Side-chain swaps in a nanobody against a bacterial thioesterase domain-containing protein

The target is a bacterial thioesterase domain-containing protein: MTIPIADNYCFVCGRDNPRGLKIAVTYREAEMAAETELALPREFQGWAGVIHGGILATLLDEMMAHAVWHYAGPGLTLSLEIRFHAPLKPDEPILVRGVLHTQSGSRRLAEGEVIRLADGVRIASGKSRFLLLEKN

The starting nanobody, numbered sequentially along its chain: QVQLVESGGGLVQPGGSLRLSCAASGFTFSREVLNWYRQVPGQGLEWVTSILTSSATFYADSVKGRFTVSRDNPKSTVSLQMNSLKPEDTGVYYCMALVTGKSVTPHWGQGTQVTVSS

Predicted complex (target, then binder):
């Protein structure tokens, strides 16, 4: 499997993608976490007044991937499981975080969550498995 | 041992101003989101404003344009400037931090009373 190349065109974090979200990622080393804060405008809704679940899933995948890439090395998503706990309205600020769990070999497990920042309510959560592309 | 201590509440006439302050300790202040809430008599707890780690700010519609939240990371304080106060703003104002560790946990101060009365 060929090691992928970052070209800054990622839909979520790529600075060069004109249609991208251009999120900024910060890291919490003690928790092995990658995080971003944002508010999603109406353009990302599914049903009227509700942010599309697929957008939240995309953000969760991205933050879990950043945790894996930063703390373990480049990898590809093998599986992604998402649960939705509460609806999110446009323009409500959220925290999206991904956390790497220690695993052996070339596979890594990550967990993620979307937290509404006004009240700390969990909007969505995720679990993912990654295949590392870098040899040890 | 997260601690949040609010101050600056008091009695003010309608149209007046107050500045609330919240001193924080027991966590890395610059890395966490801070919120102001209030408990208005006869109503439940109401979100007032959030300030993110980037210093981006968000406000409830009822206070937008009148209230300004700010943070001073070196001093580990968050402040709420309240202008054009109305009787409806009367209540106990709470500082809340969403402290991120293994999980995201809200921590509350004890509150400071704001009374707007003619």
């Amino acid at each position: 499997m060929t090691i992928p190349i970052a070209d800054n065109y990622c839909f979520v974090c790529g600075r060069d993608n004109p249609r991208g979200l251009k999120i900024a990622v910060t890291y919490r080393e003690a928790e092995m976490a990658a995080e971003t804060e944002l508010a999603l405008p109406r353009e990302f809704q599914g049903w009227a007044g509700v942010i599309h679940g697929g957008i939240l899933a995309t953000l969760l995948d991205e933050m879990m991937a950043h945790a894996v890439w930063h703390y373990a090395g480049p990898g590809l998503t093998l599986s992604l499981e998402i649960r939705f706990h509460a609806p999110l309205k446009p323009d409500e600020p959220i925290l999206v975080r991904g956390v790497l769990h220690t695993q052996s070999g070339s596979r890594r497990l990550a967990e993620g969550e979307v937290i509404r920042l006004a009240d700390g309510v969990r909007i969505a959560s995720g679990k993912s498995r990654f295949l590392l592309l870098e040899k040890n | 041992q997260v601690q949040l201590v609010e101050s600056g509440g008091g009695l003010v006439q309608p149209g007046g101003s107050l500045r609330l302050s919240c001193a924080a300790s027991g966590f890395t202040f610059s890395r966490e989101v801070l919120n102001w809430y209030r408990q208005v008599p006869g109503q439940g707890l109401e979100w007032v404003t959030s300030i993110l780690t980037s210093s981006a700010t968000f406000y409830a519609d009822s206070v937008k344009g009148r209230f300004t939240v700010s943070r001073d990371n070196p001093k580990s304080t968050v402040s709420l400037q309240m202008n054009s106060l109305k009787p409806e703003d009367t209540g106990v104002y709470y500082c809340m931090a969403l402290v991120t560790g293994k999980s995201v946990t809200p921590h509350w101060g004890q509150g400071t009373q704001v009374t707007v009365s003619s």

All structures and binding effects described here are computed predictions, not measurements.

1. What happens when the binder's CDR3 takes the swap G101S? Prediction: The swap is strongly damaging. In the parent sequence, the best design so far, the backbone of G101 hydrogen-bonds to target R97, but the mutant has no reliable binding pose. Glycine may allow a backbone turn or close approach that serine cannot match.

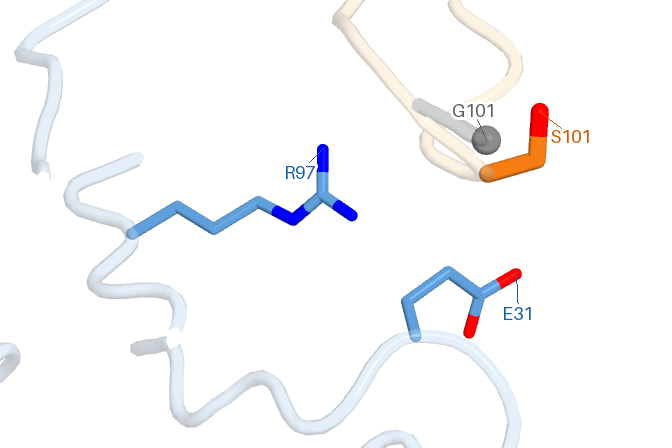
G101S beside target E31 and R97, with the old residue in gray, the new one in orange and target residues in blue. Here and below, any dashes link polar atoms that lie close in one sampled model; the text goes by what most predictions agree on, which may be fewer bonds.

2. How does the binder fare with V33T in CDR1 and T105D in CDR3? Prediction: This pair is highly damaging, leaving the binding mode uncertain. Binder V33 rests against target L117, while binder T105 has no consistent partner. A hydroxyl beside the leucine may spoil a hydrophobic contact, though the added charge could also be responsible.

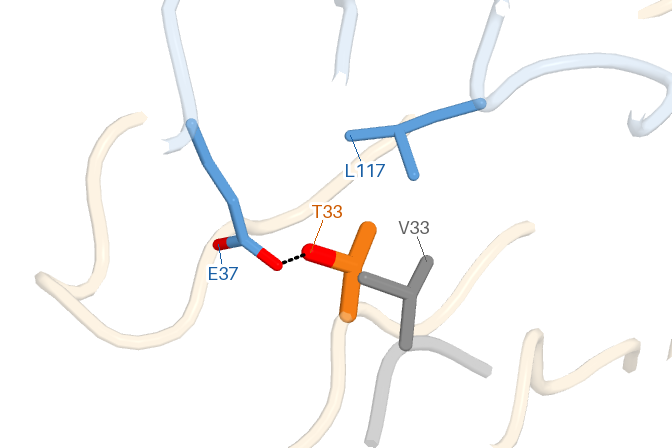
V33T with target E37 and L117.

3. What about two conservative swaps in CDR3, V99I and K102R? Prediction: Together they are advantageous, and the mutant becomes the parent sequence. Position 99 makes no lasting target contact before or after. Binder K102 has a backbone hydrogen bond to target R97, whereas R102 only grazes target E31 and R97. Nearby, binder T100 gains a backbone hydrogen bond to target R28. The loop may settle differently, but neither swap can be credited alone.

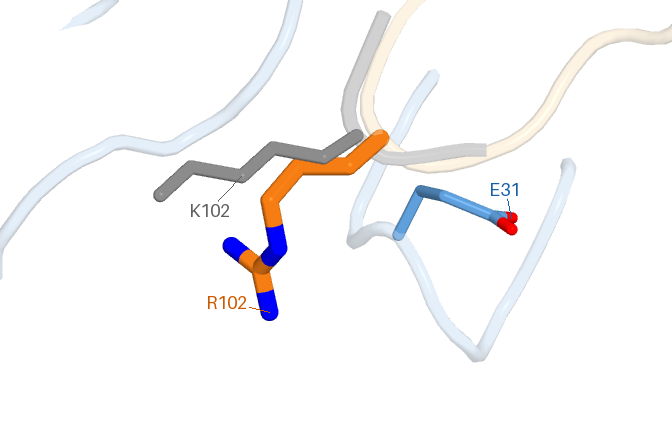
K102R near target E31.

4. Suppose S50T in CDR2 is combined with T100V in CDR3: what follows? Prediction: The combination is advantageous, and both swaps enter the parent sequence. Binder S50 only brushes target L117 and A118, while T50, with its extra methyl group, sits against target P93. Binder V100 keeps the backbone hydrogen bond and packing with target R28 and also reaches target L95 and R97. Either gain in packing could explain the result.

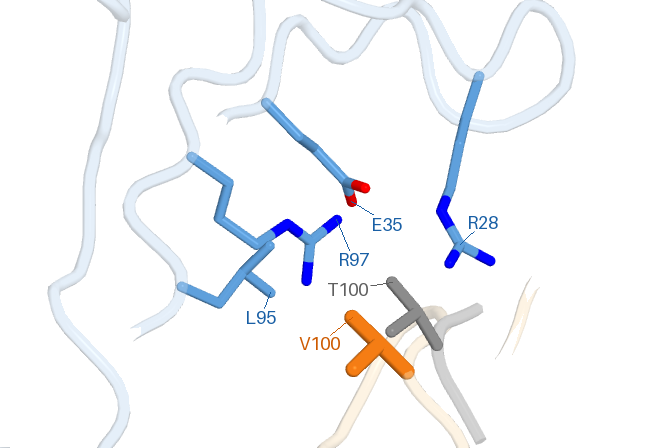
T100V among target R28, E35, L95 and R97.

5. What does T50W do at that same CDR2 position? Prediction: Tryptophan here is severely damaging. Binder T50 lies against target P93, and the mutant cannot be placed on the target with confidence. Since both serine and threonine are accommodated, the space is probably too small for an indole ring.

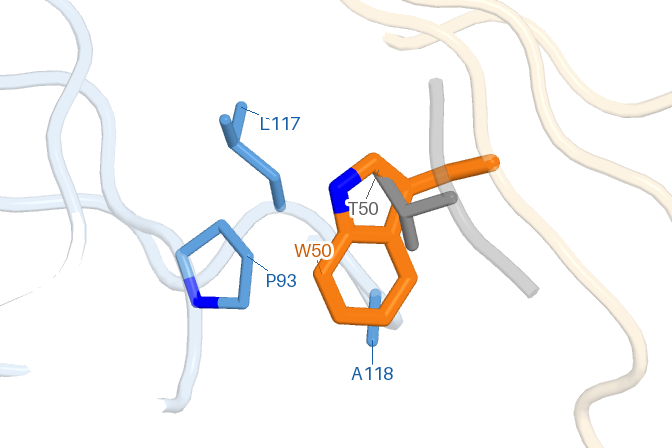
T50W with target P93, L117 and A118.

6. How do L52H in CDR2 and V100Y in CDR3 compare with the parent sequence? Prediction: They are very damaging, and no dependable complex emerges. Binder L52 leans on target E37, and binder V100 fits among target R28, L95 and R97. Histidine adds polarity and tyrosine adds bulk, so either could disturb the fit.

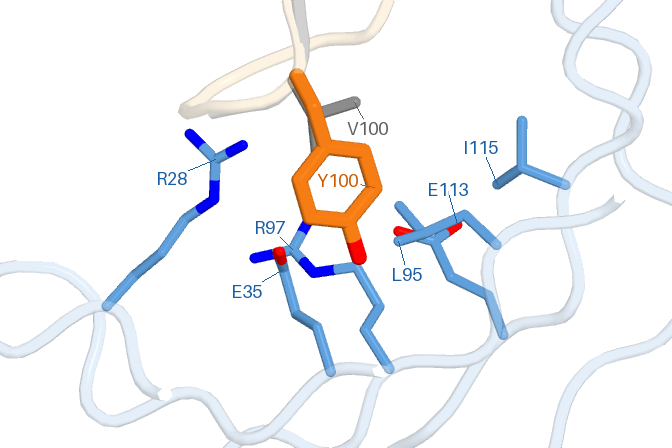
V100Y laid onto the parent sequence's pose, with target R28, E35, L95, R97, E113 and I115.

7. What if V100T returns threonine to CDR3? Prediction: The swap is advantageous and gives the new parent sequence. Binder T100 keeps the backbone hydrogen bond to target R28 and the packing against R28 and R97, but loses target L95, so the contacts do not explain the gain. This design differs from mutant 3 only by S50T, which identifies that swap as the helpful half of mutant 4.

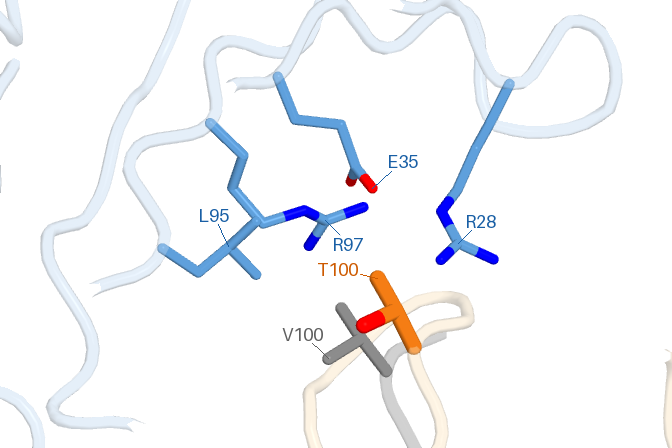
V100T among target R28, E35, L95 and R97.

8. What is the effect of L52D in CDR2? Prediction: It is strongly damaging, with no trustworthy pose. In the current parent sequence, L52 lies across target E37 and P93. Aspartate removes hydrophobic surface and would put a negative charge near the glutamate, both plausible reasons for the loss.

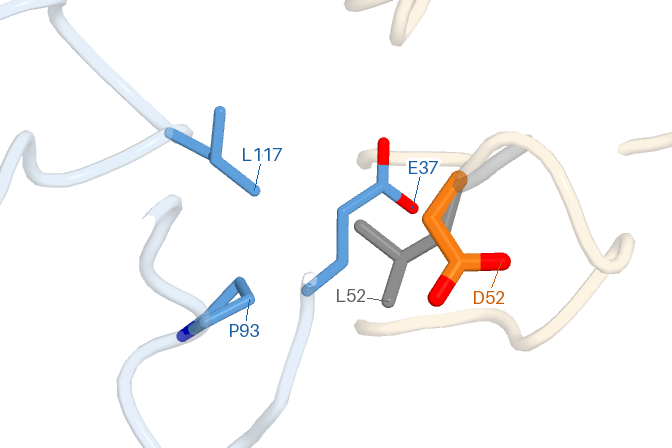
L52D laid onto the parent sequence's pose, with target E37, P93 and L117.

9. How does CDR1 respond to the conservative pair R31K and V33I? Prediction: The pair is highly damaging, and the mutant's placement is unresolved. Binder R31 hydrogen-bonds to the backbone of target Y27 and, despite their like charges, makes a backbone hydrogen bond with target R28. Lysine may fail to reproduce the Y27 bond, or isoleucine may crowd target L117 where valine fits.

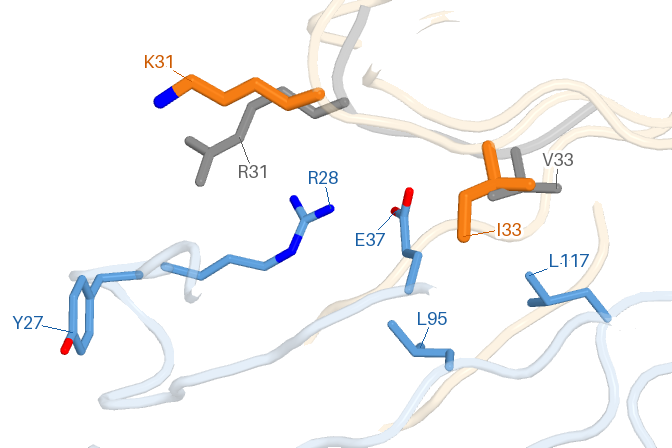
R31K and V33I with target Y27, R28, E37, L95 and L117.

10. And what of V33W alone in CDR1? Prediction: This swap is severely damaging. The valine's contact with target L117 gives way to a complex that cannot be modelled reliably. Tryptophan is also hydrophobic, so size and shape are the likelier problem.

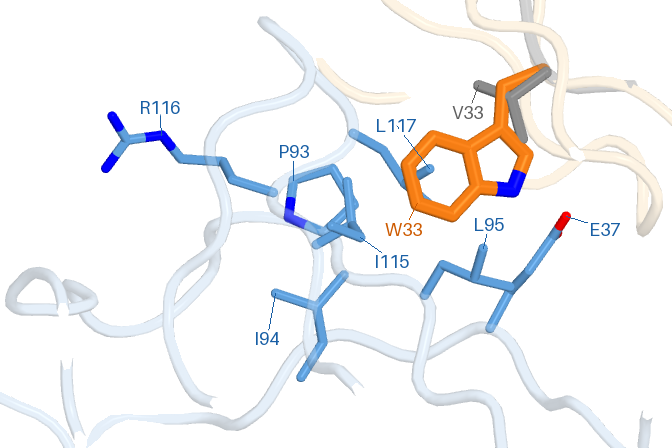
V33W laid onto the parent sequence's pose, with target residues including E37, P93, L95, I115 and L117.

11. Where do N35T in CDR1 and R102K in CDR3 leave the binder? Prediction: The combination is very damaging, although a pose is retained. Binder N35 hydrogen-bonds to the backbone of target L117 and rests on A118, whereas T35 only skims both. Position 102 keeps its backbone bond to target R97. Elsewhere, binder Y37 gains contact with target D119, and binder T100 loses its backbone bond to target R28. Threonine may be too short to replace asparagine, but the lysine could share the blame.

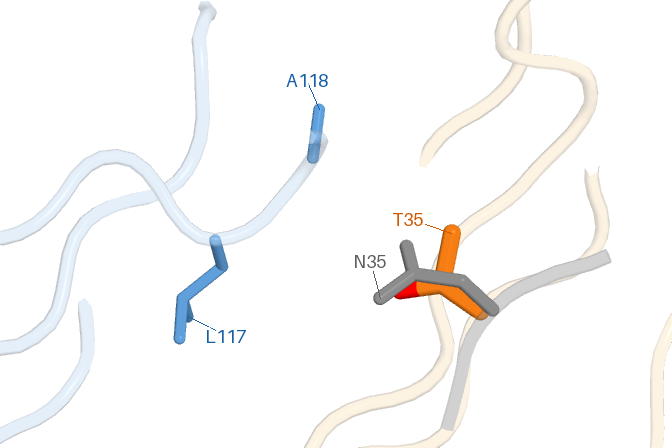
N35T beside target L117 and A118.

12. What comes of T53Y in CDR2 together with S103D in CDR3? Prediction: These swaps are strongly damaging and yield no convincing binding mode. Binder T53 lies against target E37 and hydrogen-bonds to it through both backbone and side chain, while binder S103 hardly reaches target R97. Tyrosine carries its hydroxyl much farther out and probably cannot keep that arrangement, though the aspartate's role is not separated.

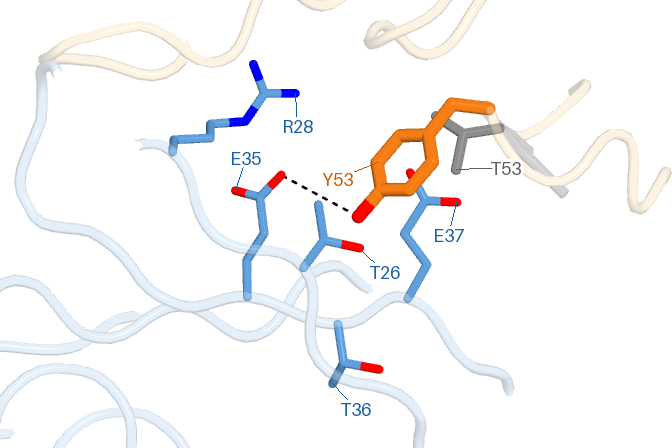
T53Y with target T26, R28, E35, T36 and E37.

13. How does a mutant with L52F in CDR2 and S103Q in CDR3 perform? Prediction: The effect is highly damaging, and the pose becomes uncertain. Phenylalanine is hydrophobic, but its rigid ring may not fit where leucine meets target E37 and P93. Glutamine, replacing a serine in slight contact with target R97, may also contribute.

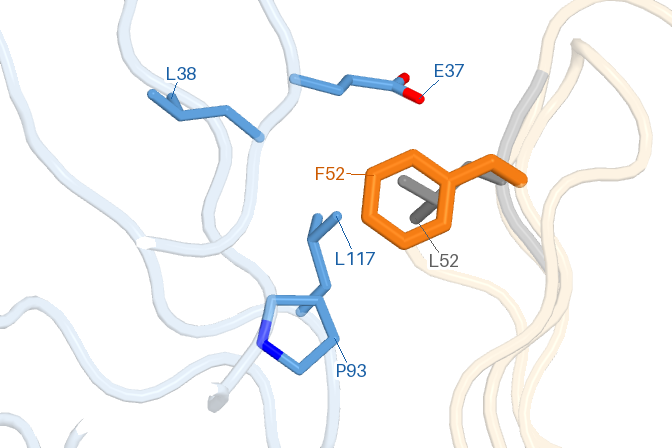
L52F with target E37, L38, P93 and L117.

14. What happens with L52S, a small, uncharged side chain in CDR2? Prediction: Serine is severely damaging, with no well-defined complex. It is unlikely to crowd or repel anything, which suggests that losing leucine's packing against target E37 and P93 is costly in itself. Charge therefore need not be the whole explanation for L52D.

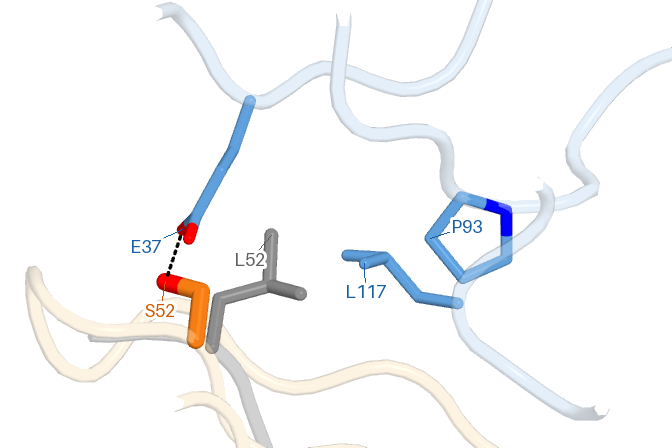
L52S with target E37, P93 and L117.

15. What do L98F and G101A do together in CDR3? Prediction: They are very damaging, and the binder finds no reliable position. Binder L98 nestles against target L117 and G120, where a ring may be too bulky. Alanine, like serine in mutant 1, may hinder the backbone geometry that lets binder G101 bond to target R97. Either swap could be enough.

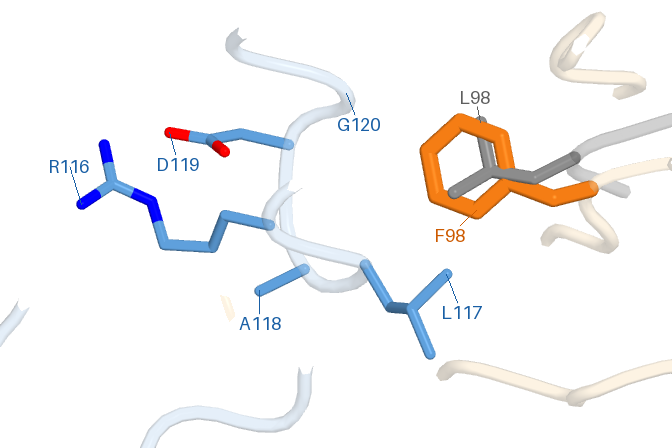
L98F with target R116, L117, A118, D119 and G120.

16. How does CDR3 take the neighbouring swaps R102L and S103G? Prediction: This pair is damaging, though less so than the other rejected mutants. Binder R102's backbone hydrogen bond to target R97 gives way to glancing contacts between L102 and target E31, R97 and E113. Position 103 still only brushes R97. Binder T100 trades its backbone bond and packing with target R28 for a side-chain hydrogen bond. The loop seems to shift, perhaps through lost charge or added flexibility.

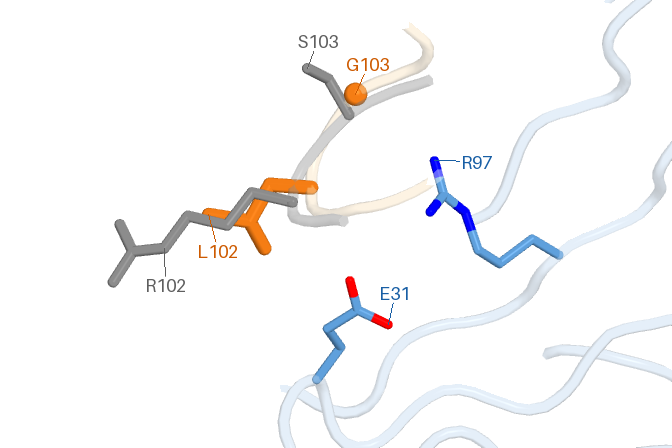
R102L and S103G near target E31 and R97.

The best design overall is mutant 7, which carries S50T, V99I and K102R. Together these swaps are predicted to be strongly advantageous over the starting nanobody, and the interface is modelled with confidence.

Its sequence is: QVQLVESGGGLVQPGGSLRLSCAASGFTFSREVLNWYRQVPGQGLEWVTTILTSSATFYADSVKGRFTVSRDNPKSTVSLQMNSLKPEDTGVYYCMALITGRSVTPHWGQGTQVTVSS

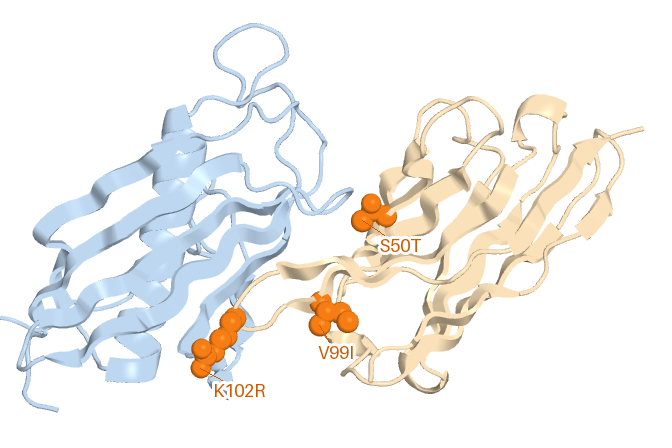
The whole final complex, with the target in pale blue, the binder in pale orange and the side chains changed by S50T, V99I and K102R as orange spheres.

What does this target want from a binder? The predictions favor closely fitting, moderately sized side chains around target P93 and L117: valine at binder position 33, threonine at 50, and leucine at 52 and 98. The binder's Y37 and W47 cover target A118, and its F58 meets target A39 and P93, although no mutant tests these aromatics.

Around that packing, the favored design holds a set of hydrogen bonds: binder R31 to target Y27 and R28, N35 to the backbone of target L117, and T53 to target E37, along with a salt bridge from binder E32 to target R28. In CDR3, the backbone of T100, G101 and R102 engages target R28 and R97. Threonine is preferred to valine at 100 and glycine to serine at 101, while I99 and R102 are supported only as a pair.

The predictions argue against tryptophan at binder positions 33 and 50, small polar or acidic residues at 52, and an added side chain at 101. New aromatic rings at 52, 53, 98 and 100 also look unfavorable, though each is tried only alongside another swap.